User: The target is a winged helix-turn-helix transcriptional regulator from a Chloroflexota bacterium.

Target sequence: MDMDAFAALGDPTRRQLVQWLAVRPATATELSARLPVTRQAVVKHLGILEDARIVAKRRDGREVRYRIEAERLDAAAKWIAAVTARWEARLSRLKSHLEGS

Starting nanobody, numbered sequentially along the chain: EVQLVESGGGVVQPGRSLRLSCAASGFAFSIRVMHWVRQAPGKGLEWIGNIFIFGDTEYNPSLKSLVTISRDDSTNTLYLQMNSLRAEDTAIYYCARDAGYYTSSSGDYYYLDYWGKGTLVTVSS

A model of the two together, with the target as the first chain:
């Protein structure tokens, strides 16, 4: 697992951007209309996601559009789901121990 | 091949709760936005809501207080929790996959490219 992808997805705003990009490719302007952040902040976050290869950009005329990198994102999402499942299992075992005196 | 298989339907009394499941296979479930849709007898399709890849949800405002959508990416399973069921909630319930990240430059339209066969929920005393 590339730790850069994990770090890039640790921020709530960046996760929101990726969620919308999973619906369709979008410009920074379109994404800022969906979130309570400035367009400037959106561009900064997209740069971090692009550096981690979670998203890619391309020029479409005068616009820059972002899209998810499907294989990269799938690997990161599965890793996060697996970590969450192990954490929940550990908490469940602790709860059972405390309750089953 | 993409498959979506709903389960958990059946006959239930008014006021009760029911949880439907949708088992997904043949695609990368963890990166797809997923939807629930229903169709009551003699009616058109009614969108229930969706769930984004990291778990945020959107709901039809008329159903928002009655339903909860969740997902488990480790088991490729989508869920619909329905509470305080009424006779008017009798319908075939479908899970569907968002067409997703196609190269479209326009609109806020959702496009659902694969559907399950549905599971029938009958709310009857």
């Amino acid at each position: 697992m590339d730790m850069d992808a994990f770090a890039a997805l640790g921020d709530p705003t960046r996760r929101q951007l990726v969620q919308w990009l999973a619906v369709r490719p979008a410009t920074a302007t379109e994404l800022s209309a969906r979130l309570p952040v400035t367009r400037q902040a959106v561009v900064k976050h997209l740069g971090i996601l692009e550096d981690a290869r979670i998203v890619a950009k391309r020029r479409d005329g005068r616009e820059v559009r972002y899209r998810i990198e499907a294989e990269r994102l799938d690997a990161a999402a599965k890793w996060i789901a697996a970590v969450t499942a192990r954490w929940e299992a550990r908490l469940s075992r602790l709860k059972s121990h405390l309750e089953g005196s | 091949e993409v498959q979506l298989v709903e389960s958990g339907g059946g006959v239930v009394q008014p006021g009760r709760s029911l949880r439907l499941s949708c088992a997904a296979s043949g695609f990368a479930f963890s990166i797809r936005v997923m939807h629930w849709v229903r169709q009551a007898p003699g009616k058109g399709l009614e969108w229930i809501g969706n769930i984004f890849i990291f778990g945020d949800t959107e709901y039809n405002p008329s159903l928002k207080s009655l339903v909860t959508i969740s997902r488990d990416d480790s088991t490729n399973t989508l869920y619909l929790q329905m509470n305080s069921l009424r006779a008017e909630d009798t319908a075939i319930y479908y899970c569907a996959r968002d067409a997703g990240y196609y190269t479209s430059s326009s609109g806020d339209y959702y496009y659902l490219d694969y559907w399950g066969k549905g599971t029938l929920v009958t709310v009857s005393s």

Expert: All structures and outcomes here are computed predictions, so real binding may differ.

User: What does D108Y do in the first step?

Expert: It is predicted to impair binding, so the starting design remains the reference, the best design so far. D108, in CDR3, only grazes the target's R24. The tyrosine rests against the target's R34, but binder G55 loses its backbone hydrogen bond to target Q19. With arginines nearby, a negative charge may suit this position better than an aromatic ring.

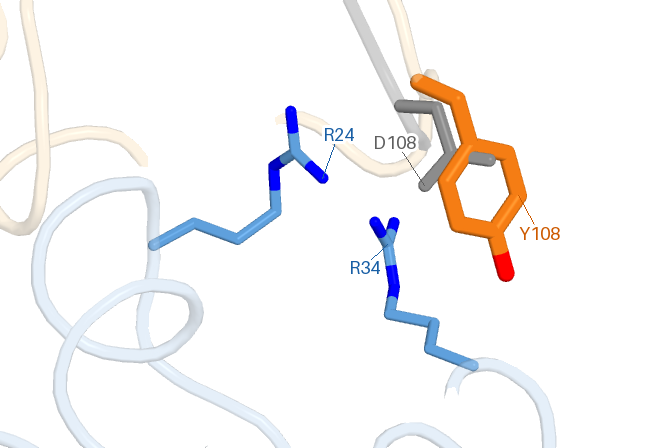
D108Y near R24 and R34, with the old side chain in gray, the new one in orange and target residues in blue. In every panel, a dashed line is a polar contact in that particular model; the text follows the consensus of the predictions, so the two can differ.

User: What about S30R, in CDR1?

Expert: Predicted affinity rises, and this variant becomes the reference. S30 hydrogen-bonds to D74 on a target helix. Arginine forms a salt bridge with that aspartate and is long enough to lie against the target's A77 and K78 too. The charge pairing and added packing probably outweigh the loss of a backbone hydrogen bond between binder G107 and target R24.

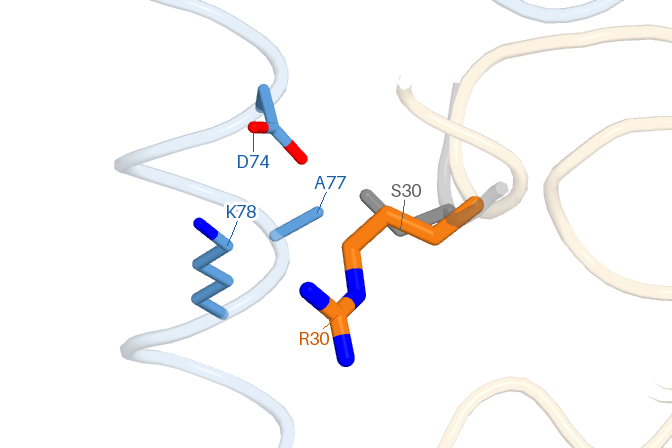
S30R beside the target's D74, A77 and K78.

User: How does I31M+F54T+D108W compare with that?

Expert: It is a far poorer predicted binder and is not kept. In the reference, I31 sits against the target's A70, L73 and D74, while F54 covers the target's R15, V18 and Q19. Binder D108 has no stable partner. The variant cannot be placed reliably, so its contacts are unknown. Losing the phenylalanine ring is a plausible cause, but this step does not separate the edits.

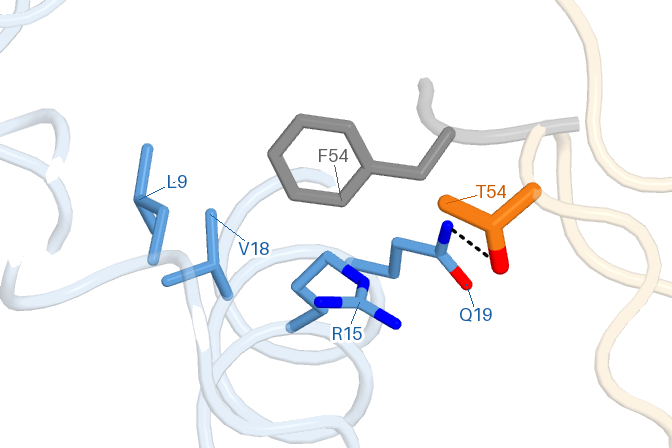
F54T with the target's L9, R15, V18 and Q19.

User: And S104T, in CDR3?

Expert: Predicted binding is reduced, so serine stays. Threonine adds a methyl group close to the backbone, but neither residue keeps a consistent contact with the target. Binder G107 even regains its backbone hydrogen bond to target R24, so the contacts do not explain this result.

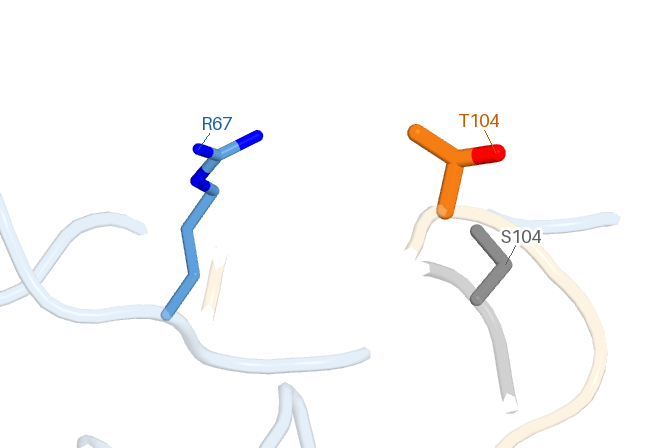
S104T shown with the target's R67.

User: What happens with G55D+D56Y+G100D?

Expert: The combination is predicted to be severely damaging, and the reference stands. In CDR2, the G55 backbone hydrogen-bonds to target Q19, and D56 bonds to target Q16 and Q19. G100, in CDR3, skims the target's A22, V23 and R24. No dependable binding mode emerges after the edits. Replacing glycines may strain the loops, and tyrosine may disrupt the bonds to the glutamines, but no single edit can be blamed.

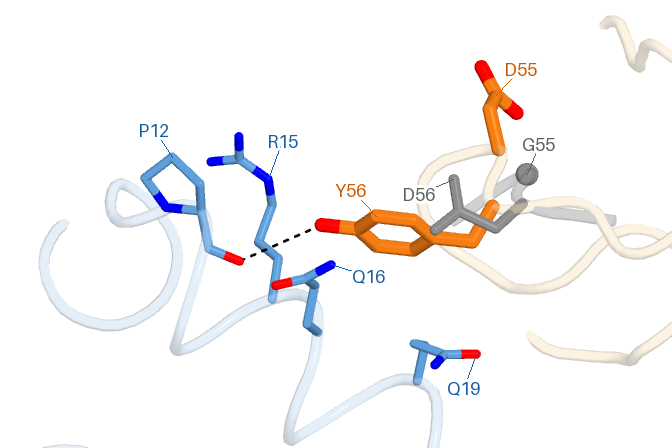
G55D+D56Y near the target's P12, R15, Q16 and Q19.

User: How does V33F fare?

Expert: Predicted affinity falls sharply, and valine is retained. V33, in CDR1, fits against A22 on a target helix, whereas the phenylalanine variant has no well-defined position on the target. A small side chain facing an alanine lets the chains approach closely, so the likely problem is a lack of room for the ring.

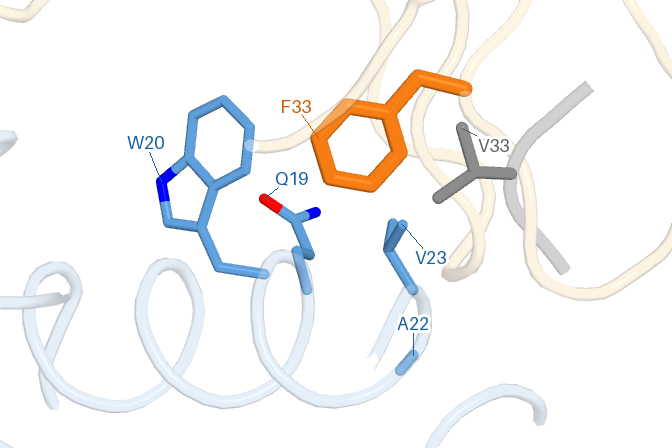
V33F beside the target's Q19, W20, A22 and V23.

User: What about V33Y+I53S+E58Y?

Expert: Predicted binding is greatly reduced, and none of these edits carries forward. Binder V33 meets target A22, binder I53 lies across target V18, Q19 and A22, and binder E58 only brushes target W20. The variant's placement is too uncertain to give new contacts. A ring at position 33 echoes the previous step, though serine also removes hydrophobic surface at 53, and an effect of E58Y cannot be excluded.

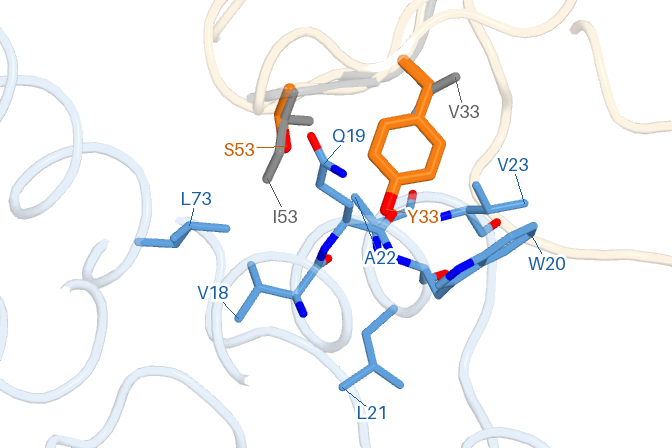
V33Y+I53S overlaid on the reference pose, with target residues including V18, Q19, A22 and V23.

User: What does Y110Q do?

Expert: This edit is predicted to impair binding, so tyrosine stays. Y110, in CDR3, leans on the target's V23, while glutamine finds no lasting contact. A broad ring can cover an exposed valine, which a flexible, polar side chain probably does less well.

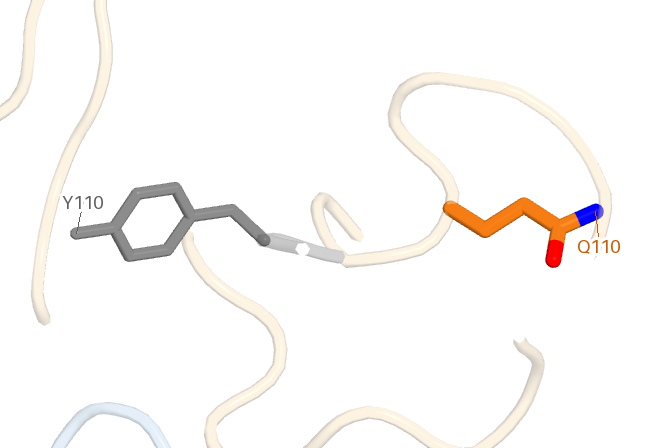
Y110Q, with the earlier binder overlaid on the variant's pose.

User: And D56S, in CDR2?

Expert: The variant is a much poorer predicted binder and is set aside. D56 hydrogen-bonds to the target's Q16 and Q19 and also rests against the latter. With serine, no reliable complex is predicted. A carboxylate can accept hydrogen bonds from both glutamine amides, and the shorter, neutral serine probably cannot span them. Because the edit comes alone, it marks position 56 as sensitive in its own right.

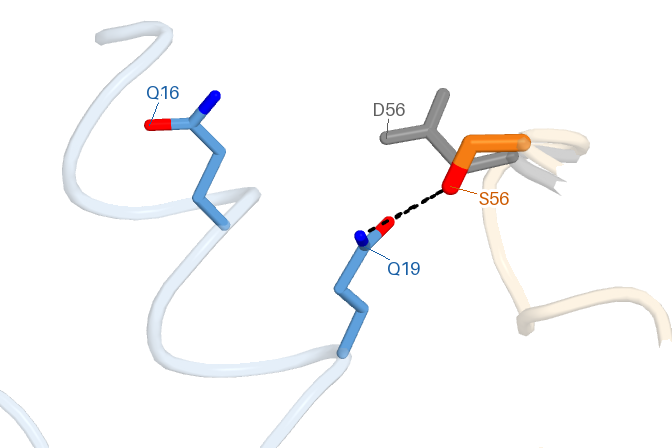
D56S with the target's Q16 and Q19.

User: How does G100R turn out?

Expert: It is predicted to be highly damaging, leaving the reference as it is. G100 lies just within reach of the target's A22, V23 and R24, and the arginine variant settles into no clear pose. Bringing a long, positive side chain close to target R24 may cause repulsion, although there are no new contacts to confirm this.

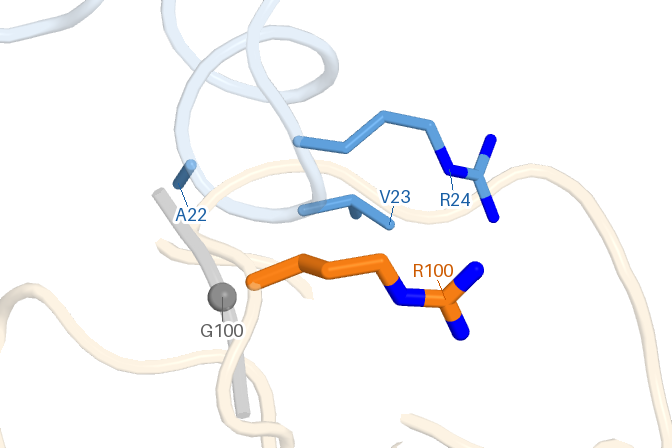
G100R overlaid on the reference pose, near the target's A22, V23 and R24.

User: What about its neighbour, with Y101D?

Expert: Predicted binding is improved, and Y101D joins S30R in the reference. Y101 lies against the target's I68 and A70 and shares a backbone-to-backbone hydrogen bond with target A22. Aspartate trades these for a salt bridge with target R67, and binder G107 recovers its backbone hydrogen bond to target R24. A complementary charge seems to serve better here than aromatic packing, perhaps helped by a shift in the loop.

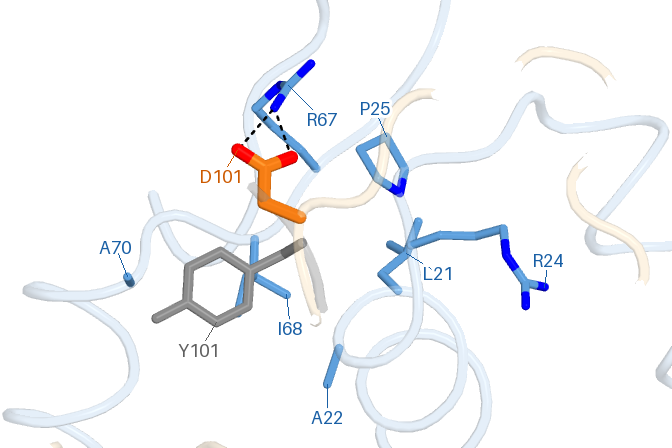
Y101D among target residues including A22, R67, I68 and A70.

User: From there, what does V33N+F54Q+D101Q do?

Expert: Predicted affinity falls steeply, so the reference holds. The edits replace the valine that meets target A22, the ring that covers target L9, R15, V18 and Q19, and the charge that pairs with target R67. The variant has no trustworthy pose. Neutral, polar amides are poor substitutes for either hydrophobic packing or a salt bridge, so any of the edits could contribute.

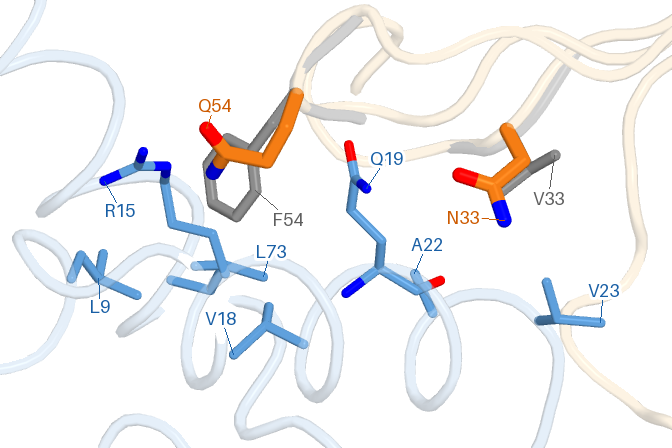
V33N+F54Q overlaid on the reference pose, with target residues including R15, V18, Q19 and A22.

User: And D98N+T103D+Y109T, all in CDR3?

Expert: Together they are predicted to be advantageous, and all enter the reference. D98 has only glancing contact with the target's A22 and V23, whereas N98 presses against V23 and hydrogen-bonds to its backbone. Unlike aspartate, asparagine can donate a hydrogen bond, which may explain the fit. Binder position 103 shifts from brushing target P25 to brushing R65, and position 109 gives up its backbone hydrogen bond to target R24, keeping a faint contact. The gain belongs to the set, since no edit is tested alone.

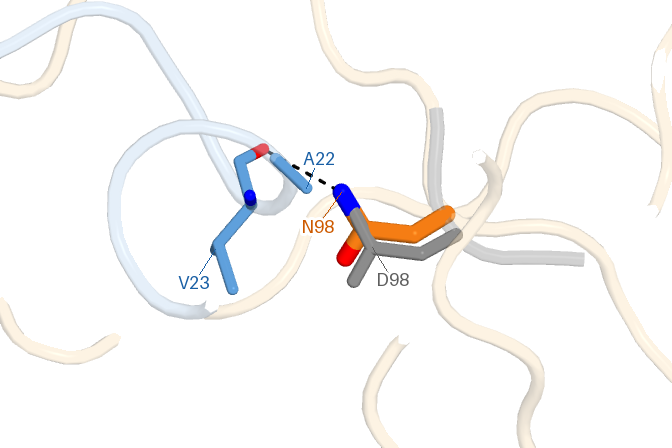
D98N beside the target's A22 and V23.

User: What does F54Q do by itself?

Expert: It is predicted to impair binding severely, and phenylalanine stays. F54 spreads over R15, V18 and Q19 on the target helix and makes a backbone hydrogen bond to Q19. The glutamine variant cannot be positioned with confidence. Glutamine could in principle keep the backbone bond, so the missing ring is the likelier cause. This suggests that F54Q also contributes to the result for V33N+F54Q+D101Q.

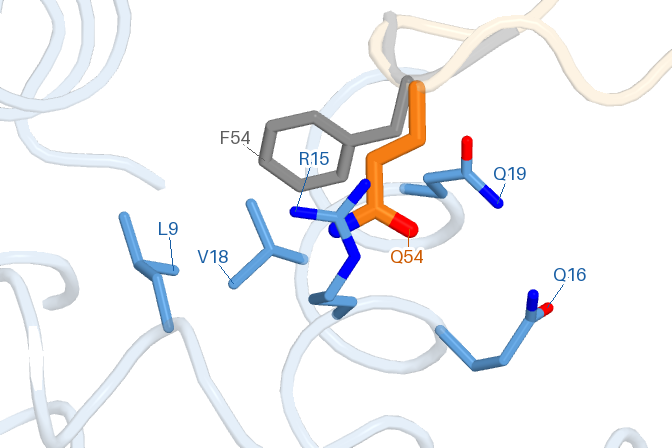
F54Q overlaid on the reference pose, with the target's L9, R15, Q16, V18 and Q19.

User: How about S104G?

Expert: Predicted binding is essentially unchanged, and the reference keeps serine. S104 grazes the target's R24, and glycine makes similarly light contact with target R24 and R65. The hydroxyl appears to add little. Given the poorer result with threonine, this position may accept losing a side chain more readily than gaining a branched one.

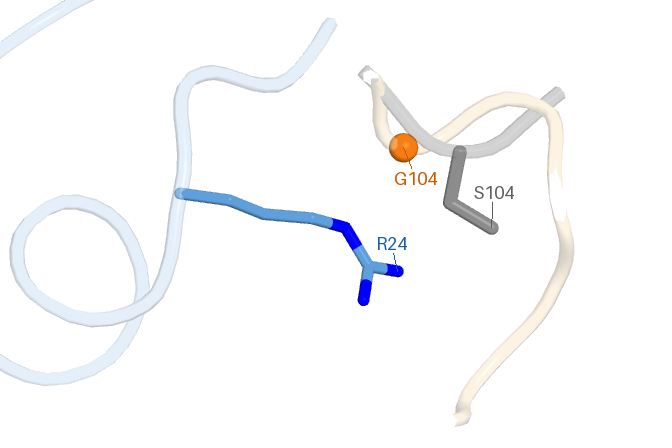
S104G near the target's R24.

User: What happens with Y102M?

Expert: The edit is predicted to be tolerated, with no clear gain, and is not carried forward. Y102, in CDR3, lies against the target's R24, while methionine only skims R24 and P25 in that target loop. Meanwhile, binder T109 gains a backbone hydrogen bond to target R24, which may offset the lost packing.

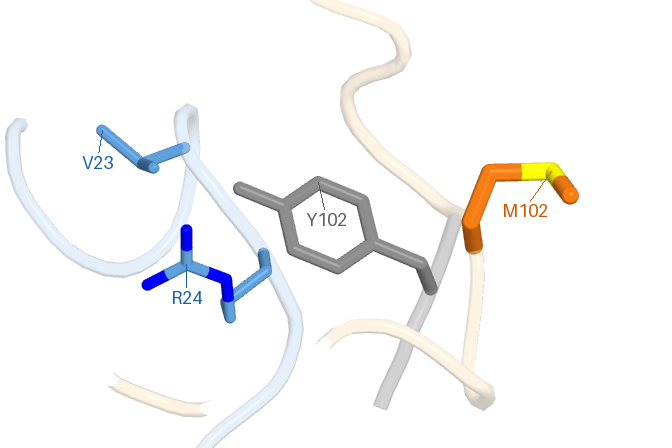
Y102M beside the target's V23 and R24.

User: And G100Y?

Expert: Predicted affinity stays about level, so glycine remains. G100 lightly touches the target from A22 to P25. Tyrosine lies against that whole stretch plus target R67 and I68, and hydrogen-bonds to the target backbone at L21 and I68. Binder T109 gains a backbone hydrogen bond to target R24, but binder N98 loses its packing against target V23. More contact thus need not mean better predicted binding. Bulk alone also seems an unlikely explanation for G100R, although that edit is made on a different reference.

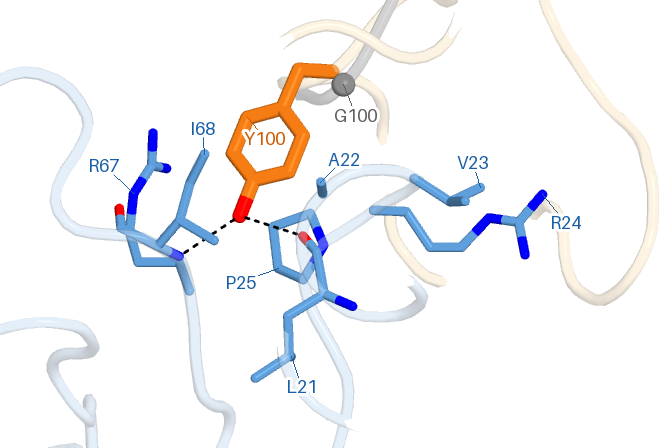
G100Y with the target's L21 to P25, R67 and I68.

User: Which design is best overall?

Expert: The best carries S30R+D98N+Y101D+T103D+Y109T. It is a far better predicted binder than the start, and its interface is modelled with confidence.

Its sequence is: EVQLVESGGGVVQPGRSLRLSCAASGFAFRIRVMHWVRQAPGKGLEWIGNIFIFGDTEYNPSLKSLVTISRDDSTNTLYLQMNSLRAEDTAIYYCARNAGDYDSSSGDTYYLDYWGKGTLVTVSS

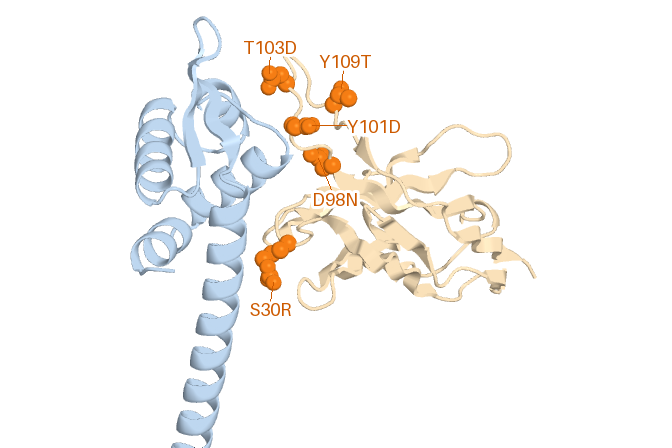
The final complex, with the target in pale blue, the binder in pale orange and side chains that differ from the start as orange spheres.

User: What does this target want from a binder?

Expert: The predictions favor a close hydrophobic fit along the target helix from R15 to V23, supplied by the binder's V33, F52, I53, F54 and Y110. Single edits support a compact side chain at 33 and aromatic rings at 54 and 110. The same helix needs polar partners, with the binder's aspartate at 56 bonding to target Q16 and Q19, and its G55 backbone to Q19. Around target D74, the predictions favor a long, positive side chain at binder position 30, next to the hydrophobic I31.

In CDR3, they favor acidic residues near the target's arginines. Binder D108 pairs with target R34 in the best design, and aspartate is preferred to tyrosine at 101, although its salt bridge to target R67 is not among that design's main contacts. Binder N98, favored together with D103 and T109, bonds to the backbone of target V23, while binder Y102 and the G107 backbone hold target R24.

The binder edits that the predictions advise against are a ring at 33, glutamine in place of the rings at 54 or 110, serine at 56, arginine at 100, threonine at 104 and tyrosine at 108.